# Fitting an antibody to the helices and loops of a DUF732 protein

How does an antibody grip a surface that mixes exposed backbone, small polar groups, opposite charges and scattered hydrophobic side chains? Each polar group it buries needs a partner to replace water, while the nonpolar patches need a close fit. This site on the DUF732 domain-containing protein of Mycobacterium fragae poses both problems.

Target sequence: MVAGIWLAPIAHADPQDQPFLSFLAEHNVGGDANTAIRAAHIACAQFTDGLPTSTVEAIVARQVPAVGGDRYWIMAGARQFYCPN

Starting antibody Fv: VH: EVQLQESGPSLVKPSQTLSLTCSVTGDSLTRTSWSWIRKFPGNKLEYMGYIGTSGRTYYHPSLKSRISITRDTSKNQYYLQLNSVTTEDTATYYCARGDLAYWGQGTSVTVSS VL: DIVLTQSPATLSVTPGDSVSLSCRASQSVSKYLHWYQQKSHESPRLLIKYATELESGIPSRFSGSGSGTDFTLSINSVETEDFGMYFCQQDYESPKTFGGGTKLEIK

Modelled complex:
Amino acid sequence: MVAGIWLAPIAHADPQDQPFLSFLAEHNVGGDANTAIRAAHIACAQFTDGLPTSTVEAIVARQVPAVGGDRYWIMAGARQFYCPN
Amino acid sequence: EVQLQESGPSLVKPSQTLSLTCSVTGDSLTRTSWSWIRKFPGNKLEYMGYIGTSGRTYYHPSLKSRISITRDTSKNQYYLQLNSVTTEDTATYYCARGDLAYWGQGTSVTVSS
Amino acid sequence: DIVLTQSPATLSVTPGDSVSLSCRASQSVSKYLHWYQQKSHESPRLLIKYATELESGIPSRFSGSGSGTDFTLSINSVETEDFGMYFCQQDYESPKTFGGGTKLEIK
Repeated sequence: MVAGIWLAPIAHADPQDQPFLSFLAEHNVGGDANTAIRAAHIACAQFTDGLPTSTVEAIVARQVPAVGGDRYWIMAGARQFYCPN
Repeated sequence: EVQLQESGPSLVKPSQTLSLTCSVTGDSLTRTSWSWIRKFPGNKLEYMGYIGTSGRTYYHPSLKSRISITRDTSKNQYYLQLNSVTTEDTATYYCARGDLAYWGQGTSVTVSS
Repeated sequence: DIVLTQSPATLSVTPGDSVSLSCRASQSVSKYLHWYQQKSHESPRLLIKYATELESGIPSRFSGSGSGTDFTLSINSVETEDFGMYFCQQDYESPKTFGGGTKLEIK
């Protein structure tokens, strides 16, 4: 079990979920794995439509407030594992 | 492997429209955003704009009245149009994926009579 | 537009030297600052993303630091293939902007 992430989500069956969650653990991001994955996909929807990072950050903060300051690494992980942008 | 390749004229007369094509292989135009960047003589880089997955575009404010970015997803190509060019539009033009991790080789465009 | 100011404009070094390149933003870009290398007749090559994260395939002699407005790219023991232009780039706000570049050249 990597630190901070203790449950691998199965709800999406995405092969990138494990590497994404491992990345978050490497950056000391803990909390609910499904919430982090949801926030990452919300971010990706905005990034792939070309929105600037400051706008995406505000959207994630409003729509998934539970991630708090962890949104920085969740958004970085989203770009690395779900939507290269 | 993701590859981008610019094509188009190397010489354009002032007041005409510059039209460039970016051909993309190894990735899909509908997966993420795609950009145009240019480098002026003297090594100044300018981000010109992008087209996103929904077809939404963004244009640098200084170009907004003259620029158009479009795509043909069936050909996996996207396009730059820059209207009413002047000699100040002389540059090397690059297409790049939205994360700016993959760039085309660049195409040199001179605006001259 | 966020202006990125790179210094010095030119840096002359001997292979084996260690160097630091500066990029200063006109307002905070948080950690959304990226570094590129461009050699003559080549396209820009991504080196560092998010101020500190080494891009896959980039030698470990490259490193980045900084946050907010002040950023540094460091090259530990410069190699002959490292000579060329270096640009910083921010993608925090639109438009995305690049610094004016630092030319790394052989002394």

All structures here are computed, and every gain, loss or tie is an estimate rather than a measurement. Antibody residues carry HC (heavy chain) or LC (light chain) and are numbered sequentially along each chain; all others belong to the target.

Initially, HC loops meet target Thr48 to Gly50 and the terminal Pro84 and Asn85, while LC loops cover target Thr53, Ser54, Tyr72 and Arg79. Each mutant is compared with the template, the best design so far.

## HC G98S + LC Y32L

What happens when a glycine becomes serine and a tyrosine becomes leucine? Predicted binding is far weaker. In the template, LC Tyr32 rests against target Thr53 and Tyr72, while HC Gly98 grazes Asn85. The mutant cannot be placed reliably, and either swap could be responsible.

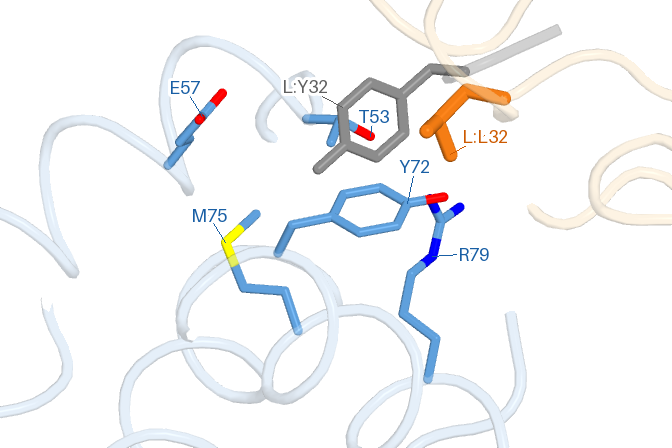
LC Y32L near target Thr53, Tyr72 and Arg79, with the old side chain gray, the new one orange and target residues blue. Here and below, any dashes link polar atoms that lie close in one sampled model; only those that persist from model to model count as bonds in the text.

## HC T53L + LC Y32D

How does aspartate fare at LC 32, with leucine at HC 53? The mutant underperforms in silico. Its binding geometry is uncertain, but the original HC Thr53 hydrogen-bonds to the Thr48 backbone, and a charge replacing the packed LC ring may be costly to bury.

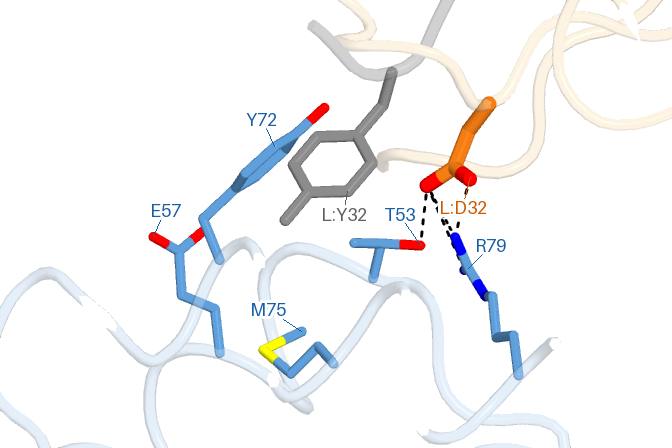
LC Y32D near target Thr53, Glu57 and Tyr72.

## HC T53K + LC K31N

What if HC gains a lysine and LC loses one? Predicted binding is about the same, so the template stays. HC Lys53 keeps the backbone hydrogen bond to Thr48, suggesting that a long side chain can fit here. LC Asn31 gives up packing against Tyr72, whose backbone gains a bond from LC Tyr32.

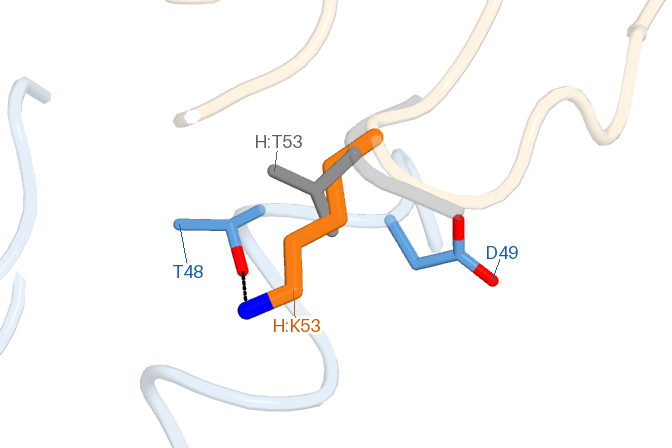
HC T53K beside target Thr48 and Asp49.

## LC Y32H + LC D91N

Can histidine and asparagine stand in for tyrosine and aspartate? The pair is predicted to be very harmful. No dependable complex emerges. Asparagine cannot reproduce the salt bridge from LC Asp91 to Arg79, although the smaller, more polar ring at LC 32 may also matter.

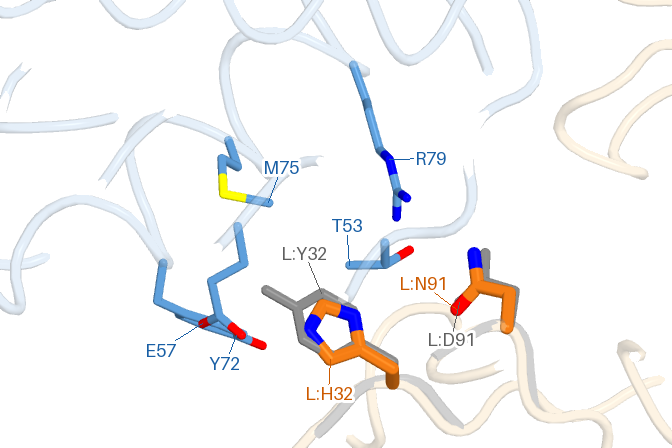
LC Y32H + LC D91N laid onto the template's pose, near target Thr53, Tyr72 and Arg79.

## HC S54K + LC Y50H

What do lysine and histidine bring to these positions? They are predicted to be harmless but offer no advantage, and are not kept. HC 54 loses its hydrogen bonds to Asp49, and LC 50 its bond to Arg79. The contacts do not explain why these losses are tolerated.

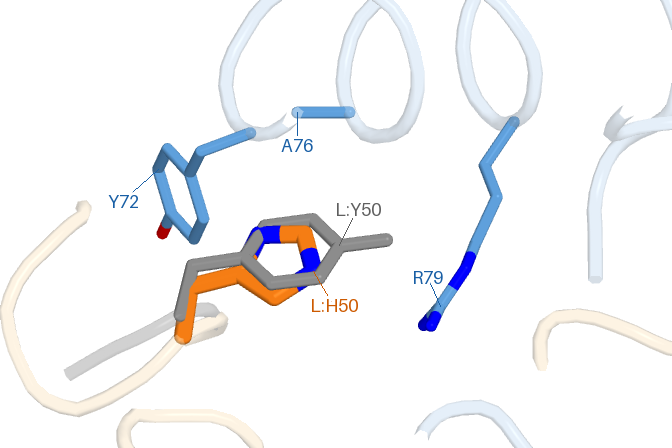
LC Y50H beside target Tyr72, Ala76 and Arg79.

## HC R31V + HC T53L

How does the site respond to two branched hydrophobic residues? This mutant is predicted to bind much more weakly. The template's HC Arg31 lies against Pro84, but the new contacts cannot be assigned. HC T53L has now appeared in two setbacks, though never alone.

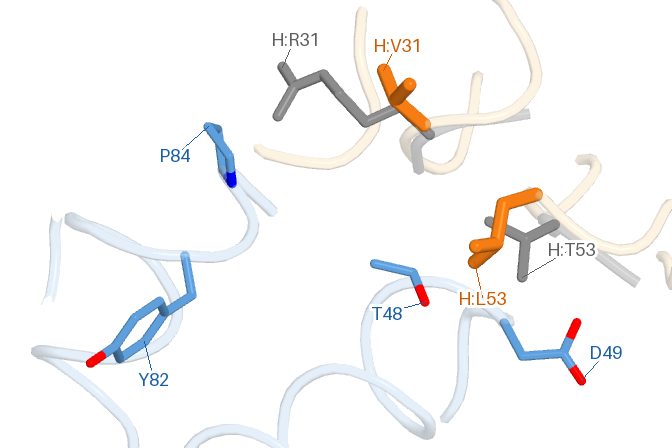
HC R31V + HC T53L overlaid on the template's pose, near target Thr48, Asp49 and Pro84.

## HC R31L + LC D91H

What follows when leucine and histidine replace two charged residues? Predicted binding is much weaker, and the model settles on no clear arrangement. Disturbing the HC Arg31 contact with Pro84 or the LC Asp91 salt bridge could explain it.

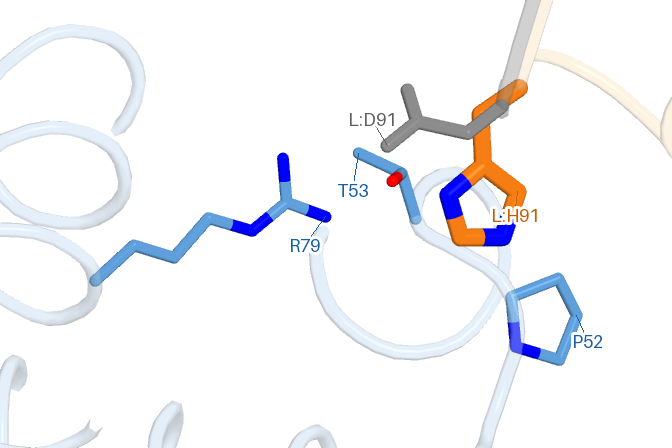
LC D91H superimposed on the template's pose, near target Pro52, Thr53 and Arg79.

## HC G52R + LC E53I

Does an arginine for glycine, with an isoleucine for glutamate, shift the balance? The mutant roughly ties in silico and is set aside. HC Arg52 reaches Asp49, and LC Ile53 meets the aromatic Phe23 and Trp73. Lost HC contacts with Thr48, Asp49 and Pro84 may offset those gains.

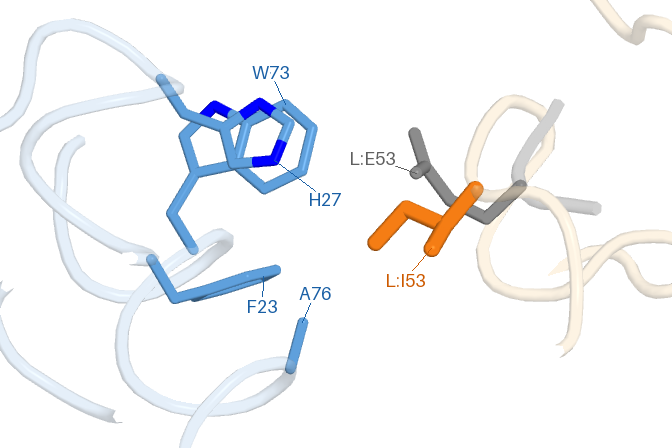
LC E53I near target Phe23, His27 and Trp73.

## LC Y32F + LC S94D

What about phenylalanine at LC 32, with aspartate at LC 94? This mutant is predicted to bind more tightly and becomes the template. LC Phe32 still touches target Thr53 and trades Tyr72 for Met75, while LC Asp94 settles against Pro52. Given the leucine, aspartate and histidine results, LC 32 may prefer a six-membered aromatic ring, though no mutant isolates it.

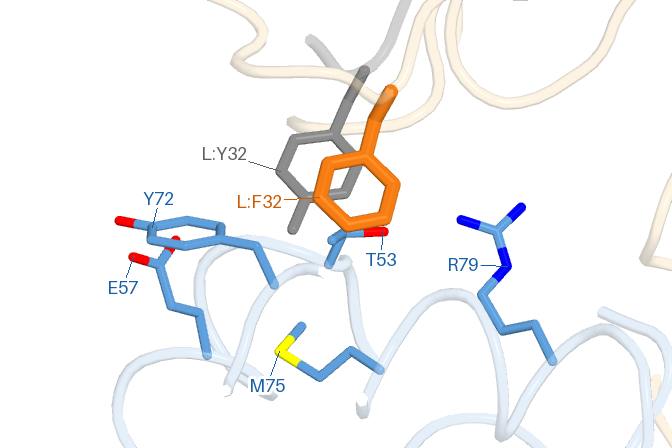
LC Y32F among target Thr53, Tyr72 and Met75.

## HC D27S + HC T53A

How do two smaller side chains fare? Predicted binding is stronger, and both carry forward. HC Ser27 hydrogen-bonds to the Asn85 backbone, where aspartate made no lasting contact; removing a negative charge may ease approach to the target's terminus. HC Ala53 keeps the backbone bond to Thr48 and adds one to Asp49, neither requiring threonine's hydroxyl.

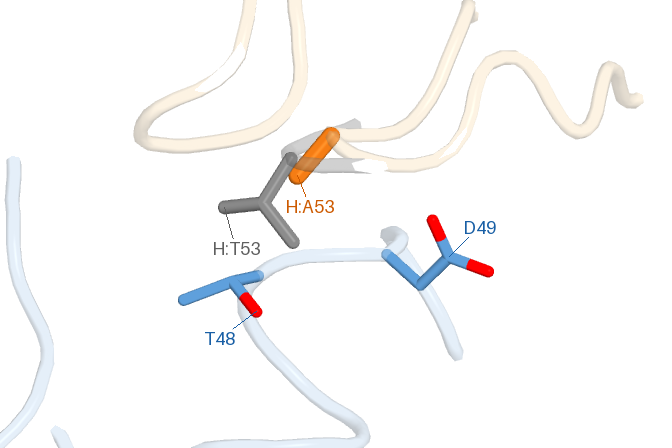
HC T53A beside target Thr48 and Asp49.

## HC T32Q + HC S54Y

And two larger ones? They are predicted to be harmful and are dropped. HC Gln32 exchanges Asn85 packing for a bond to the Pro84 backbone, and HC Tyr54 replaces serine's side-chain bond to Asp49 with packing. HC Ser27 and HC Arg31 also lose their bonds to Asn85, which may contribute.

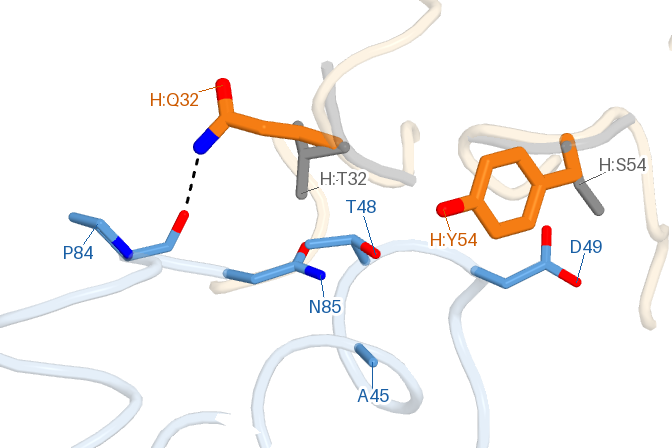
HC T32Q + HC S54Y near target Asp49, Pro84 and Asn85.

## HC Y50L + HC R56W

What if one position loses a ring and another gains one? The mutant is predicted to bind more weakly, leaving the template unchanged. HC Leu50 touches Gly50 but lacks the hydroxyl to bond with its backbone. HC Trp56 only brushes Asp49 and Leu51, where arginine packed against both and bonded to the Asp49 backbone.

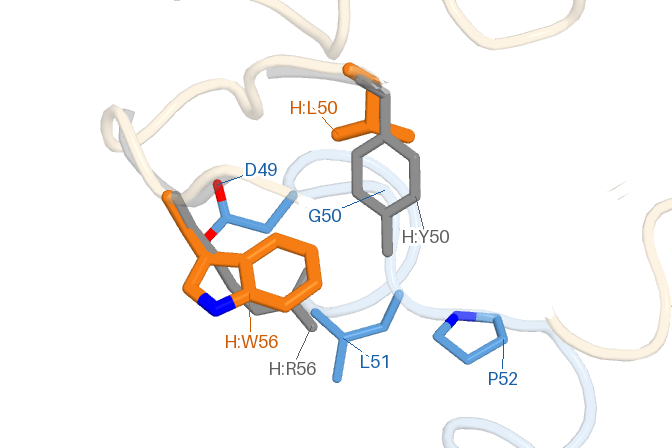
HC Y50L + HC R56W along target Asp49, Gly50 and Leu51.

## HC S33Y + HC R56Y

What comes of two new tyrosines? The mutant outperforms the template in silico and replaces it. HC Tyr33 retains serine's backbone bond to Thr48 and adds packing against Asp49 and Gly50. HC Tyr56 loses arginine's hydrogen bond but, unlike tryptophan, stays against Asp49 and Leu51. Broader coverage of this stretch may explain the gain.

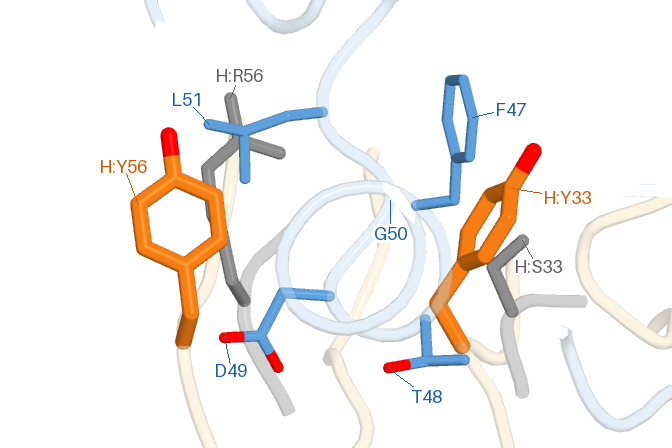
HC S33Y + HC R56Y around target Thr48, Asp49, Gly50 and Leu51.

## HC T32V + HC Y50E

Do valine and glutamate suit these positions? Predicted binding is far weaker, so neither is kept. HC Val32 adds Pro84 to the existing Asn85 contact. HC Glu50, like leucine earlier, loses the bond to the Gly50 backbone, and its charge may sit poorly near Asp49.

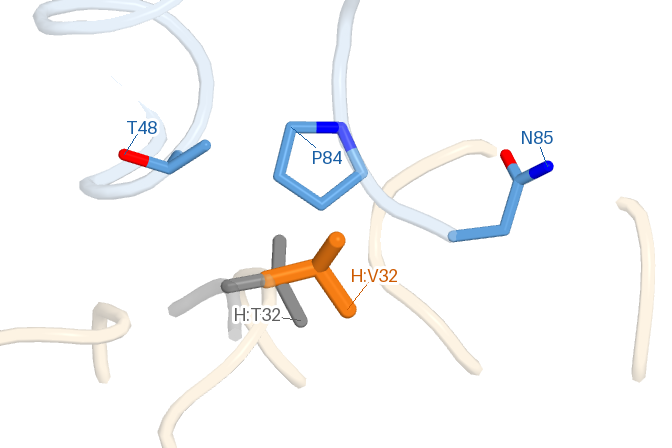
HC T32V near target Thr48, Pro84 and Asn85.

## HC L29I + LC Y92H

What does histidine do at LC 92, alongside isoleucine at HC 29? Predicted binding is essentially unchanged, and the template stands. Neither HC 29 side chain steadily contacts the target. LC His92 preserves the backbone bonds to target Ser54 but loses tyrosine's contacts with target Thr53.

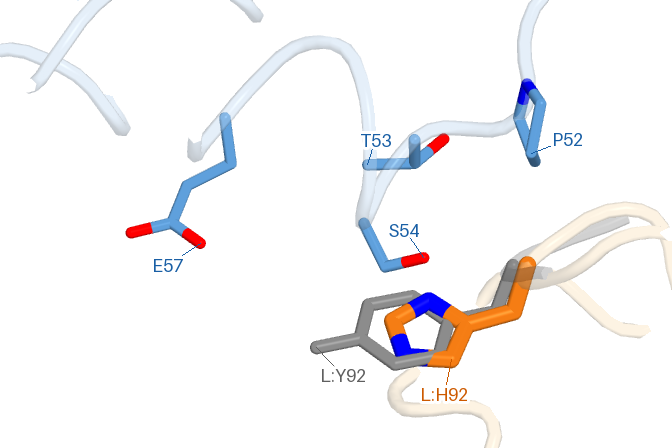
LC Y92H near target Pro52, Thr53 and Ser54.

## LC E55A + LC Y92H

And the same histidine with alanine at LC 55? This pair is predicted to be helpful and is kept. LC His92 now holds the backbones of target Thr53 and Ser54, and replaces tyrosine's packing on that threonine with another hydrogen bond. LC 55 makes no stable target contact before or after. The partner swap therefore seems to matter, perhaps indirectly.

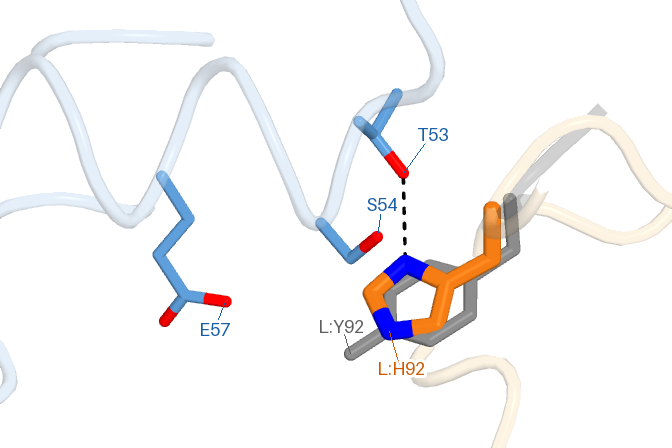
LC Y92H near target Thr53, Ser54 and Glu57.

## What this target wants

The best design combines HC D27S + S33Y + T53A + R56Y with LC Y32F + E55A + Y92H + S94D. Its interface is confidently modelled, and it is predicted to bind far more tightly than the start.

Final sequence: VH: EVQLQESGPSLVKPSQTLSLTCSVTGSSLTRTYWSWIRKFPGNKLEYMGYIGASGYTYYHPSLKSRISITRDTSKNQYYLQLNSVTTEDTATYYCARGDLAYWGQGTSVTVSS VL: DIVLTQSPATLSVTPGDSVSLSCRASQSVSKFLHWYQQKSHESPRLLIKYATELASGIPSRFSGSGSGTDFTLSINSVETEDFGMYFCQQDHEDPKTFGGGTKLEIK

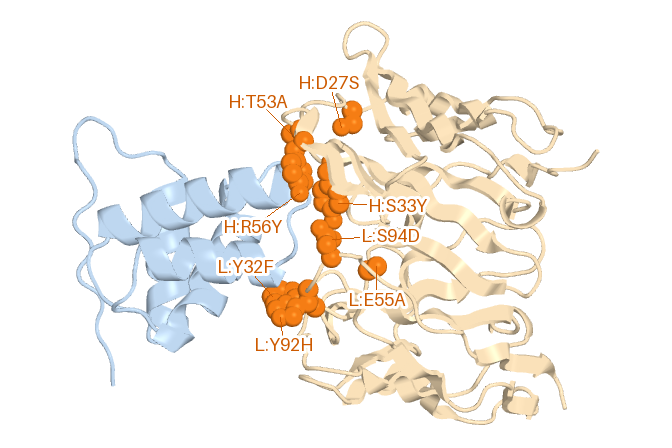
The final complex, with the target pale blue, the antibody pale orange and side chains that differ from the start as orange spheres.

The predictions favor backbone hydrogen bonds surrounded by aromatic packing. HC Tyr33 and HC Ala53 pair with the Thr48 backbone, HC Ser54 bonds to Asp49, HC Tyr50 and LC Lys96 bond to the Gly50 backbone, and HC Tyr56 covers Asp49 and Leu51. LC Asp91 and LC His92 continue the pairing along target Thr53 and Ser54, flanked by LC Phe32 and LC Asp94. Further out, LC Tyr50 meets Arg79, while HC Arg31, HC Thr32 and HC Arg97 hold the target's terminus.

Because swaps came in pairs, individual preferences remain inferences. The predictions favor tyrosine at HC 33, 50 and 56, a small residue at HC 53 and a benzene ring at LC 32. They argue against leucine at HC 53, aliphatic replacements for HC Arg31, and giving up HC Thr32 or LC Asp91.